# Fitting an antibody to a DinB-like protein

A surface made of both polar loops and hydrophobic side chains poses a chemical problem: a binder must cover the greasy parts while replacing the hydrogen bonds that buried polar groups would otherwise make with water. Here the surface belongs to a DinB-like domain-containing protein from Paenibacillus, and the binder is an antibody Fv. Every structure and every verdict on binding comes from prediction rather than experiment.

Target sequence: MNYSHFAKQLDITRGNLYKVLESVSETSADKQPVGFSNTIRWNVGHILTVAEMFIFNNLQTSGLPKEYTSLFAPGTKPSDWTGELIPLSTLLAQLQDQVVRIKQHVEIYSDETLPEPLKLGPVLQLNSMGEVCNLALYHEAMHTGFIHALKRIV

Starting antibody: VH: QVQLVQSGAEVKKPGSSVKVSCKASGGDIKKYLDSWVRQAPGQGLEYLGWIIIHNGRTKYNEKFKGRVTITADKSTSTAYMELSSLRSEDTAVYYCARAKRPFLDLDGLKYWGQGTMVTVSS VL: DVVMTQSPLSLPVTLGQPASISCRSSQSVENWLGTTYLYWFQQRPGQSPRRLIYKVSNRDSGVPDRFSGSGSGTDFTLKISRVEAEDVGVYYCMQNYDIPTTFGQGTKLEIK

Structure prediction before any mutation:
């Protein structure tokens, strides 16, 4: 397994996300059920933004507005948002473009050793772009499952 | 070991276009990002934009939006920068510079071409 | 755009003496993992720029160890411990974190 296996898995995972979102309206995307600290819109933006942060960790090469970090990065929440919301249709278009950019990047750089290991907490250490891309894929699948649960109760 | 050779000096009239080439020898160029930087006489360095050689994806300094086009031919390890609607202020030495584009690191304009003088005068 | 401000802009130095060049960025050029995209270049008269230092403090291969970089946050420094005649030229700091890439104004180093 290498680039071709990752690309297929990304298509499956991102495709499942698109399918879950087919019946989500702009209004239902912002509903926050009792006991939940976020929304469908936040989770979609979070998937998009965290993948960008992990894979394109330099504003020079990022394809997203830099404001997305303050809206969607870990530790953010919808209740802190001010101003106009990012349309769900905009986030979906950005997700589709990001798949293309990730595939192009992984095709060339998946075997690159990181200049410094990526340390996430005291135990987890990633040493290559491929490991980072696999983590981004895992993270997306987890949040897609969370969106699916939210969708059933909004 | 990567060496960059640029096309020769050009004299252009205002309103015309110029296309500068940058050819690499040595190294594995498919992982490289080609950047373009200019220097007006007696002035500092100004960034124009970049291209990823392998896939043709570009990004430009907004200052030059609509006037600069960067392209590449990966089979010959050559990048091209075209600047249109030339003005006298565009008189400068134009450099290409390349670096690997690792995950967390744009390797920061490591390899430089010799520069191409572009003179815009009537 | 991130503005890079160098000081001094002109630096006359006696041979064998130390030299120090300051660079300040108008905003952070550090990613969320702590990597700082700050670089130093030397341009000798009539030549293309040459990278000396990458990511604040890492000296390129072939760069003499009398050159060193340091700094954090928005304040960075290039030092030459003992200036030699071959060090004459213009020195630039650069950030390569945010679009567009931007350079300092340059510091012209001259021998007194």
């Amino acid at each position: 397994m290498n680039y071709s296996h990752f690309a297929k898995q990304l298509d499956i995972t991102r495709g499942n996300l698109y399918k879950v979102l087919e019946s989500v309206s702009e209004t239902s995307a912002d509903k926050q059920p009792v006991g939940f600290s976020n929304t469908i819109r936040w989770n979609v933006g979070h998937i998009l933004t965290v993948a960008e942060m992990f894979i394109f960790n330099n504003l020079q090469t990022s394809g997203l507005p830099k404001e997305y970090t303050s809206l969607f990065a870990p530790g953010t929440k919808p209740s802190d948002w001010t101003g106009e919301l990012i349309p769900l249709s905009t986030l979906l278009a950005q997700l589709q473009d990001q798949v293309v950019r990730i595939k192009q990047h992984v095709e060339i750089y998946s075997d690159e050793t990181l200049p410094e290991p990526l340390k996430l907490g005291p135990v987890l250490q990633l040493n290559s772009m491929g490991e980072v891309c696999n983590l981004a894929l895992y993270h997306e699948a987890m949040h897609t499952g969370f969106i699916h649960a939210l969708k059933r109760i909004v | 070991q990567v060496q960059l050779v640029q096309s020769g000096a050009e004299v252009k009239k205002p309103g015309s276009s110029v296309k500068v080439s940058c050819k690499a020898s040595g190294g594995d160029i498919k992982k490289y990002l080609d950047s373009w930087v200019r220097q007006a006489p007696g002035q500092g360095l100004e960034y124009l934009g970049w291209i990823i050689i392998h896939n043709g994806r570009t990004k430009y300094n907004e200052k030059f939006k609509g006037r600069v086009t960067i392209t590449a031919d990966k089979s010959t390890s050559t990048a091209y920068m075209e600047l249109s609607s030339l003005r006298s202020e565009d008189t400068a030495v134009y450099y290409c510079a390349r670096a690997k584009r690792p995950f967390l690191d744009l390797d920061g304009l490591k390899y430089w071409g010799q520069g191409t003088m572009v003179t815009v005068s009537s | 755009d991130v503005v890079m401000t160098q000081s001094p802009l002109s630096l006359p130095v006696t041979l064998g003496q130390p030299a120090s060049i300051s660079c300040r960025s108008s905003q952070s050029v550090e990613n969320w993992l702590g990597t700082t995209y700050l670089y130093w270049f030397q341009q000798r008269p009539g030549q293309s720029p040459r990278r000396l230092i990458y990511k604040v403090s890492n000296r390129d291969s072939g760069v003499p160890d009398r050159f060193s970089g340091s700094g954090s946050g928005t304040d960075f420094t290039l030092k030459i411990s003992r200036v030699e005649a071959e060090d004459v030229g213009v020195y630039y700091c650069m950030q390569n974190y945010d679009i567009p890439t931007t350079f300092g104004q340059g510091t012209k180093l001259e021998i007194k």

Numbering is sequential along each chain. Antibody residues are marked VH or VL, and unmarked residues are the target's. Each variant is built from, and compared with, the working design, the best so far.

## The light chain around Asn57

VL Asn31 rests against Asn57, and VL Thr101 hydrogen-bonds to Gln60. What follows from VL N31Q with VL T101L?

The modelled interface deteriorates. VL Gln31 bonds to the Asn57 backbone, but VL Leu101 only grazes Gln60, which also loses its bonds to VH Trp50 and VL Asn96. Stripping Gln60 of polar partners is a likely cost.

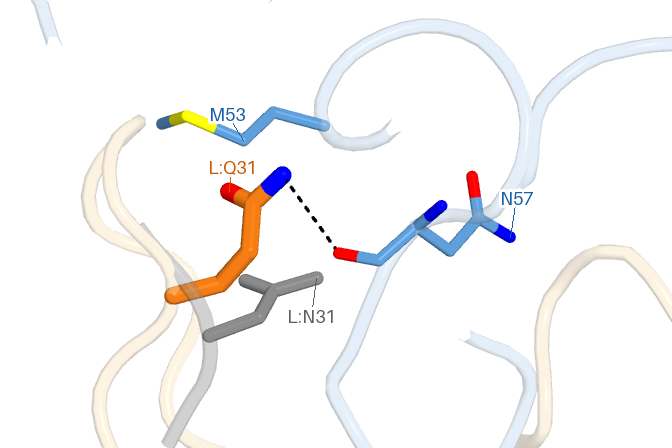
VL N31Q beside Met53 and Asn57, with the old side chain gray, the new one orange and target residues blue. Dashes in these pictures mark polar contacts in a single prediction; the text counts only contacts that most of the models share.

VL Leu33 lies against Leu118. What if VL L33Y accompanies VL N31S at the Asn57 contact?

Predicted binding is about the same, and the starting design stays. VL Tyr33 bonds to the Phe54 backbone and touches Asn57 and Leu118, while VL Ser31 scarcely reaches Asn57. Gains and losses may cancel.

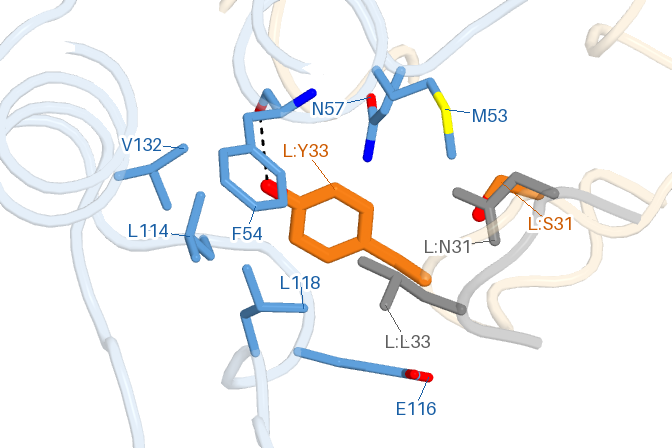
VL L33Y and N31S near Phe54, Asn57 and Leu118.

## CDR-H3 and the charged rim

VH Phe103 contacts Ile55, Asn57, Leu114, Met129 and Val132, whereas VL Glu30 has no steady partner. How do VH F103N and VL E30V fare?

The pair is predicted to strengthen binding and enters the working design. VH Asn103 meets Phe56, and VL Asn31 gains a bond to the Asn57 backbone. These contacts do not readily explain a gain after so much hydrophobic packing is surrendered.

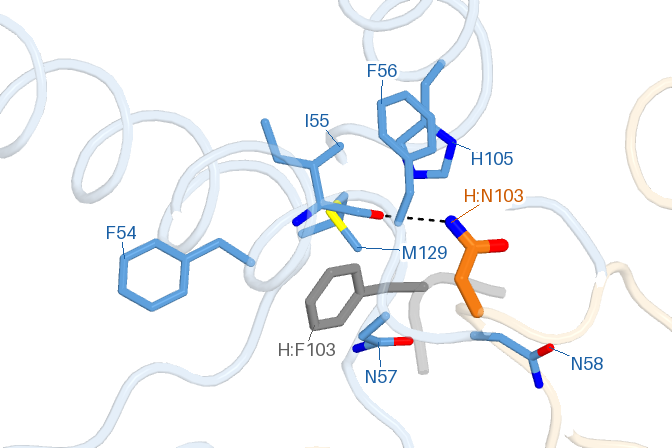
VH F103N near Ile55, Phe56, Asn57 and Met129.

VH Lys31 forms a salt bridge with Glu112, as VL Asp98 does with Lys66. VH Arg57 brushes the target's Arg101, and VH Arg101 leans on Tyr109. What comes of VH K31M, R57E and R101W with VL D98K?

By the model, this variant is far less likely to bind. No reliable pose emerges. Removing the salt bridges and facing Lys66 with another positive charge could be responsible, though no substitution is tested alone.

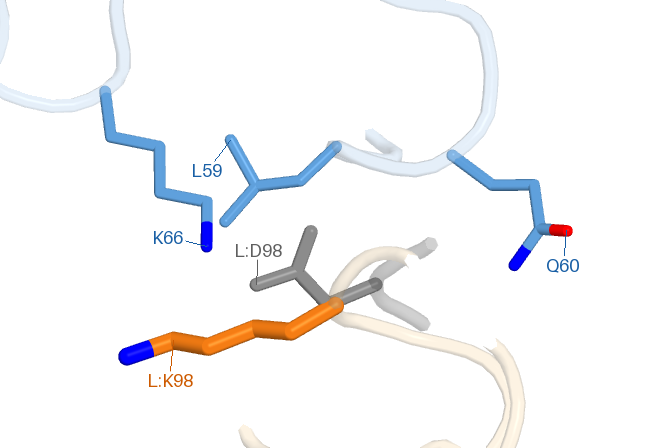
VL D98K near Leu59, Gln60 and Lys66, with the variant laid onto the earlier design's pose.

## The target's Asn57–Ser62 loop and its flanks

VL Trp32 covers Met53 and Phe54 and bonds to the Met53 backbone. VL Tyr97 lies on Asn58 and Leu59, pairing backbones with Leu59 and Gln60. What do VL W32G and Y97K do?

The predicted effect is strongly negative, and the antibody cannot be placed with confidence. Glycine and a flexible, charged lysine probably cannot replace these broad aromatic surfaces.

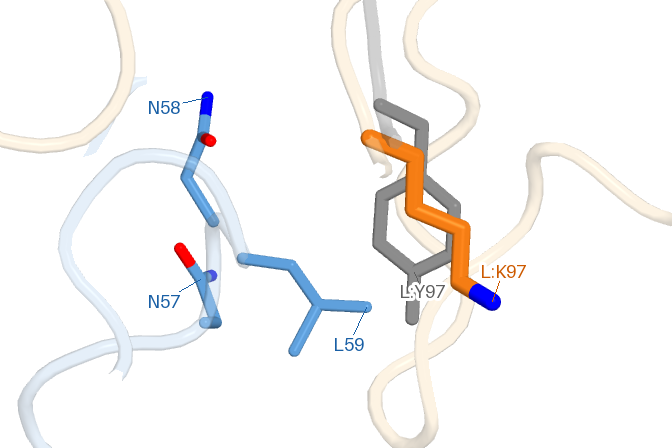
VL Y97K beside Asn57, Asn58 and Leu59.

VH Leu104 now touches Tyr109, Glu112 and Met129, and VL Asn96 bonds to Gln60. How does the interface respond to VH L104I with VL N96D?

It improves in the model, and both substitutions are carried forward. VH Ile104 settles against Leu114 and Met129, while VL Asp96 bonds to Gln60 through its own backbone. Isoleucine's shape may suit this hydrophobic patch, but the credit cannot be divided.

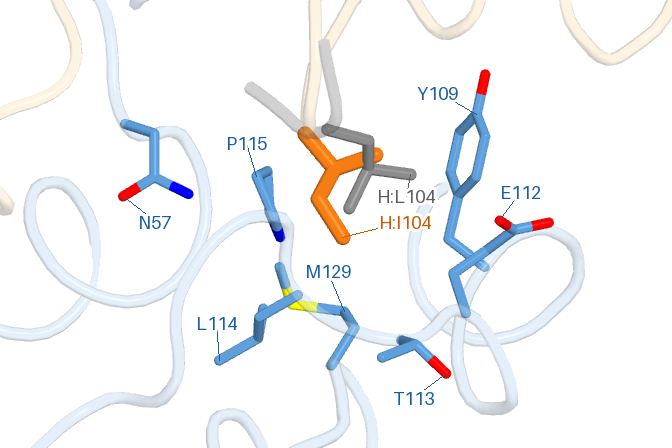
VH L104I among Tyr109, Glu112, Leu114 and Met129.

Suppose VH I104V shortens the side chain on Leu114 and Met129, while VL Y97T replaces the ring over Asn58 and Leu59. What then?

The pair is predicted to weaken binding. VH Val104 contacts Asn57 and Leu114, but VL Thr97 hardly meets Leu59 and the backbone pairing disappears. The tyrosine's lost packing is a plausible cause.

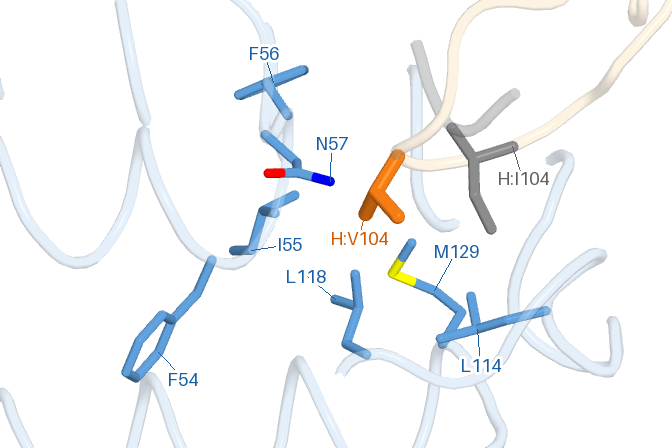
VH I104V near Asn57, Leu114 and Met129.

VH Lys59 bonds to the backbones of Gln60 and Ser62, and the VL Asp96 backbone bonds to Gln60. Where do VH K59F and VL D96T lead?

The modelled interface deteriorates sharply, leaving no trustworthy pose. Phenylalanine's side chain cannot donate hydrogen bonds as lysine's does, and threonine may also disturb CDR-L3.

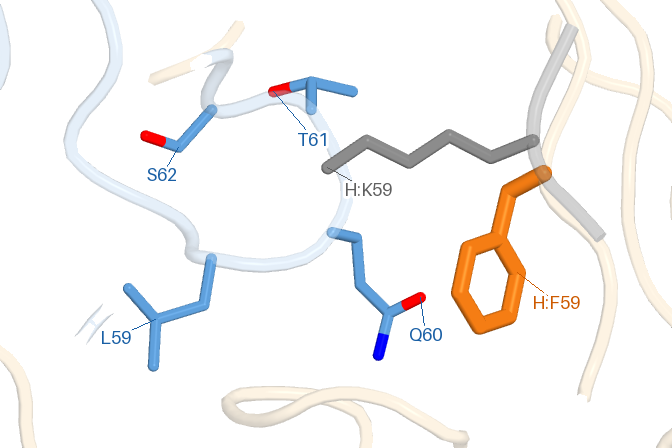
VH K59F beside Leu59, Gln60, Thr61 and Ser62.

VH Trp50 bonds to Gln60 and presses against it and Thr61, while VL Asn31 holds the Asn57 backbone. What is the effect of VH W50R with VL N31S?

Binding is predicted to be much weaker. VH Arg50 reaches the Gln60 backbone but loses the packing, and VL Ser31 gives up the Asn57 bond. Serine was tolerated earlier, in different company, so suspicion falls tentatively on the missing ring.

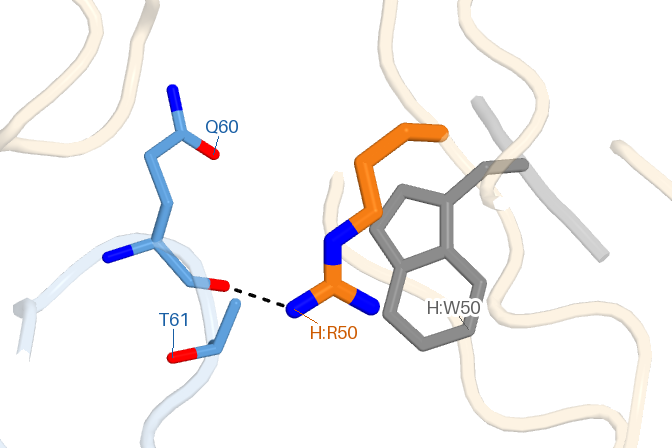
VH W50R beside Gln60 and Thr61.

## The helical pocket and the neighbouring loop

VH Asn103 only skims Ile55 and His105, as VH Pro102 does Tyr109. VH Trp50 and VL Asp96 bond to Gln60. What happens with VH W50Y, P102T and N103F plus VL D96N?

The predicted effect is positive, and this becomes the working design. VH Phe103 nests among Ile55, His105, Val106, Tyr109, Met129, Val132 and Cys133, its backbone bonding to His105. VH Tyr50 bonds to the Gln60 backbone, the VL Asn96 backbone engages Asn58 and Gln60, and VH Thr102 makes little contact.

The phenylalanine sits differently than at the start, which may explain why both its removal and its return accompany gains. The other substitutions could contribute too.

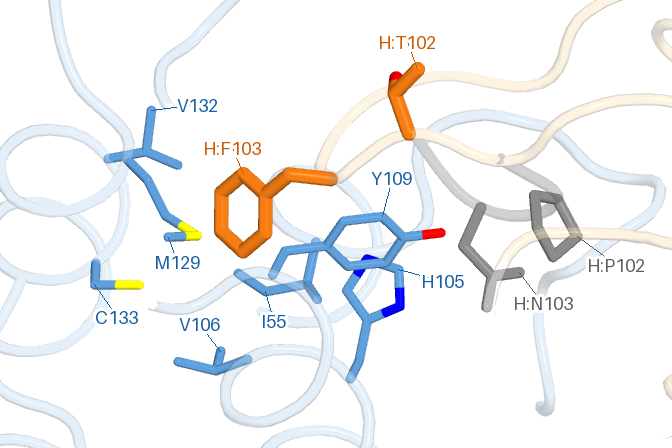
VH N103F and P102T near His105, Tyr109, Met129 and Cys133, with the old binder laid onto the new pose.

With VH Phe103 in that pocket and VL Asn96 bonded to Asn58 and Gln60, what do VH F103Y and VL N96G bring?

This variant is less likely to bind, by the model. VH Tyr103 keeps Tyr109 and Met129 but shifts toward Thr113, Leu114 and Pro115, bonding to the Leu114 backbone. VL Gly96 loses the Gln60 bond. The added hydroxyl may fit poorly in the pocket's nonpolar depths.

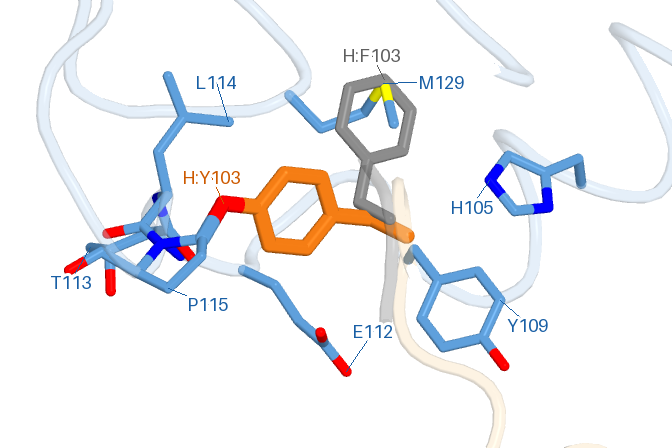
VH F103Y near Tyr109, Thr113, Leu114 and Pro115.

What if the same pocket substitution, VH F103Y, is paired with VL Y97T at the contact with Asn58 and Leu59?

Predicted binding falls steeply. VH Tyr103 no longer packs against Ile55, Val106 or Cys133, and VL Thr97 retains only backbone pairing with Leu59. Poorer packing at both sites probably adds up.

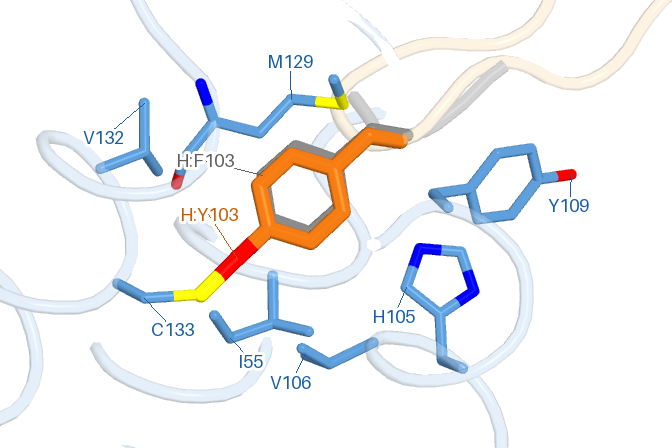
VH F103Y among Ile55, Val106, Tyr109, Met129 and Val132.

VH Arg101 bonds to His105 and Tyr109, VH Ile104 touches Leu114, VL Asn31 bonds to Asn57, and VL Tyr37 rests on Asn58. How do VH R101Q and I104M fare with VL N31L and Y37N?

Together they have a negative predicted effect. VH Met104 spreads over Phe54, Leu114, Leu118 and Val132, but VH Gln101 and VL Leu31 trade side-chain hydrogen bonds for packing, and VL Asn37 nearly loses Asn58. The extra hydrophobic contact apparently fails to compensate.

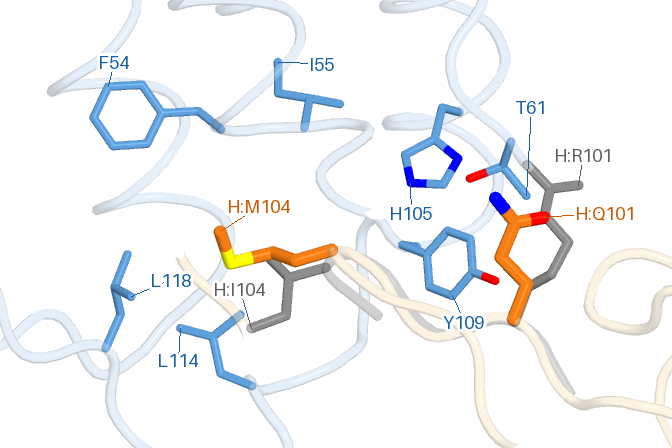
VH I104M and R101Q near Phe54, Thr61, His105 and Leu114.

VH Thr102 lightly touches His105 and Tyr109, and the VL Asn96 backbone bonds to Asn58 and Gln60. What results from VH T102G with VL N96D?

The modelled interface worsens. VH Gly102 remains a marginal contact, while VL Asp96 loses those bonds. Aspartate accompanied a gain earlier, so its effect may depend on context, or glycine may loosen CDR-H3.

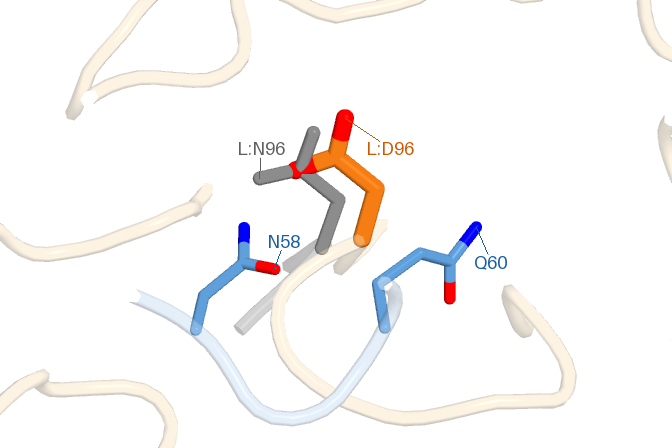
VL N96D beside Asn58 and Gln60.

VH Ile104 touches Leu114 and bonds through its backbone to Asn57, while VL Leu33 meets Leu118. What about VH I104L with VL L33A?

Predicted binding is essentially unchanged, so the working design stands. VH Leu104 adds Leu118 and Val132, and VL Trp32 picks up Leu118 as VL Ala33 withdraws. Neighbouring side chains seem able to share this patch.

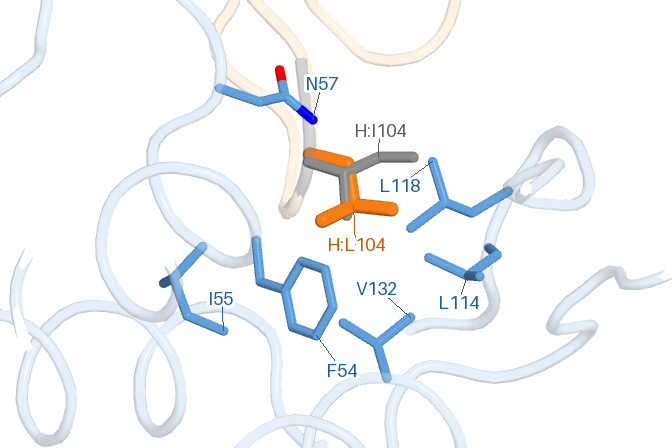
VH I104L near Asn57, Leu114, Leu118 and Val132.

## The whole interface

The best design carries VH W50Y, P102T and L104I and VL E30V, with VH Phe103 and VL Asn96 restored. By the model, it is far more likely to bind than the starting antibody.

Final sequence: VH: QVQLVQSGAEVKKPGSSVKVSCKASGGDIKKYLDSWVRQAPGQGLEYLGYIIIHNGRTKYNEKFKGRVTITADKSTSTAYMELSSLRSEDTAVYYCARAKRTFIDLDGLKYWGQGTMVTVSS VL: DVVMTQSPLSLPVTLGQPASISCRSSQSVVNWLGTTYLYWFQQRPGQSPRRLIYKVSNRDSGVPDRFSGSGSGTDFTLKISRVEAEDVGVYYCMQNYDIPTTFGQGTKLEIK

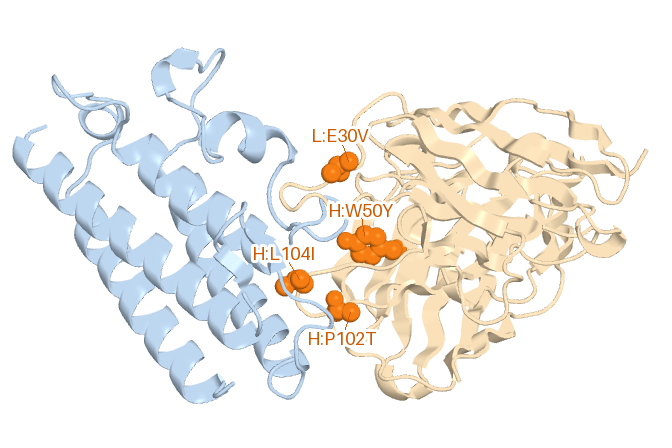
The final complex, with the target pale blue, the binder pale orange and side chains that differ from the start as orange spheres.

Because substitutions always come in groups, preferences at single positions are inferences. The predictions favor phenylalanine at VH 103, seated in the helical pocket, with isoleucine or leucine at VH 104 against Leu114. Along the target's Met53–Ser62 stretch, they favor aromatic side chains at VH 50, VL 32 and VL 97, supported by hydrogen bonds from VH Lys59, VL Asn31, VL Asn96 and VL Thr101. At the rim, they favor keeping VH Lys31 opposite Glu112 and VL Asp98 opposite Lys66.

The modelled results argue against adding a hydroxyl to the pocket ring, removing the other aromatics, breaking the salt bridges, or exchanging the polar partners of Asn57 and Gln60 for hydrophobic bulk.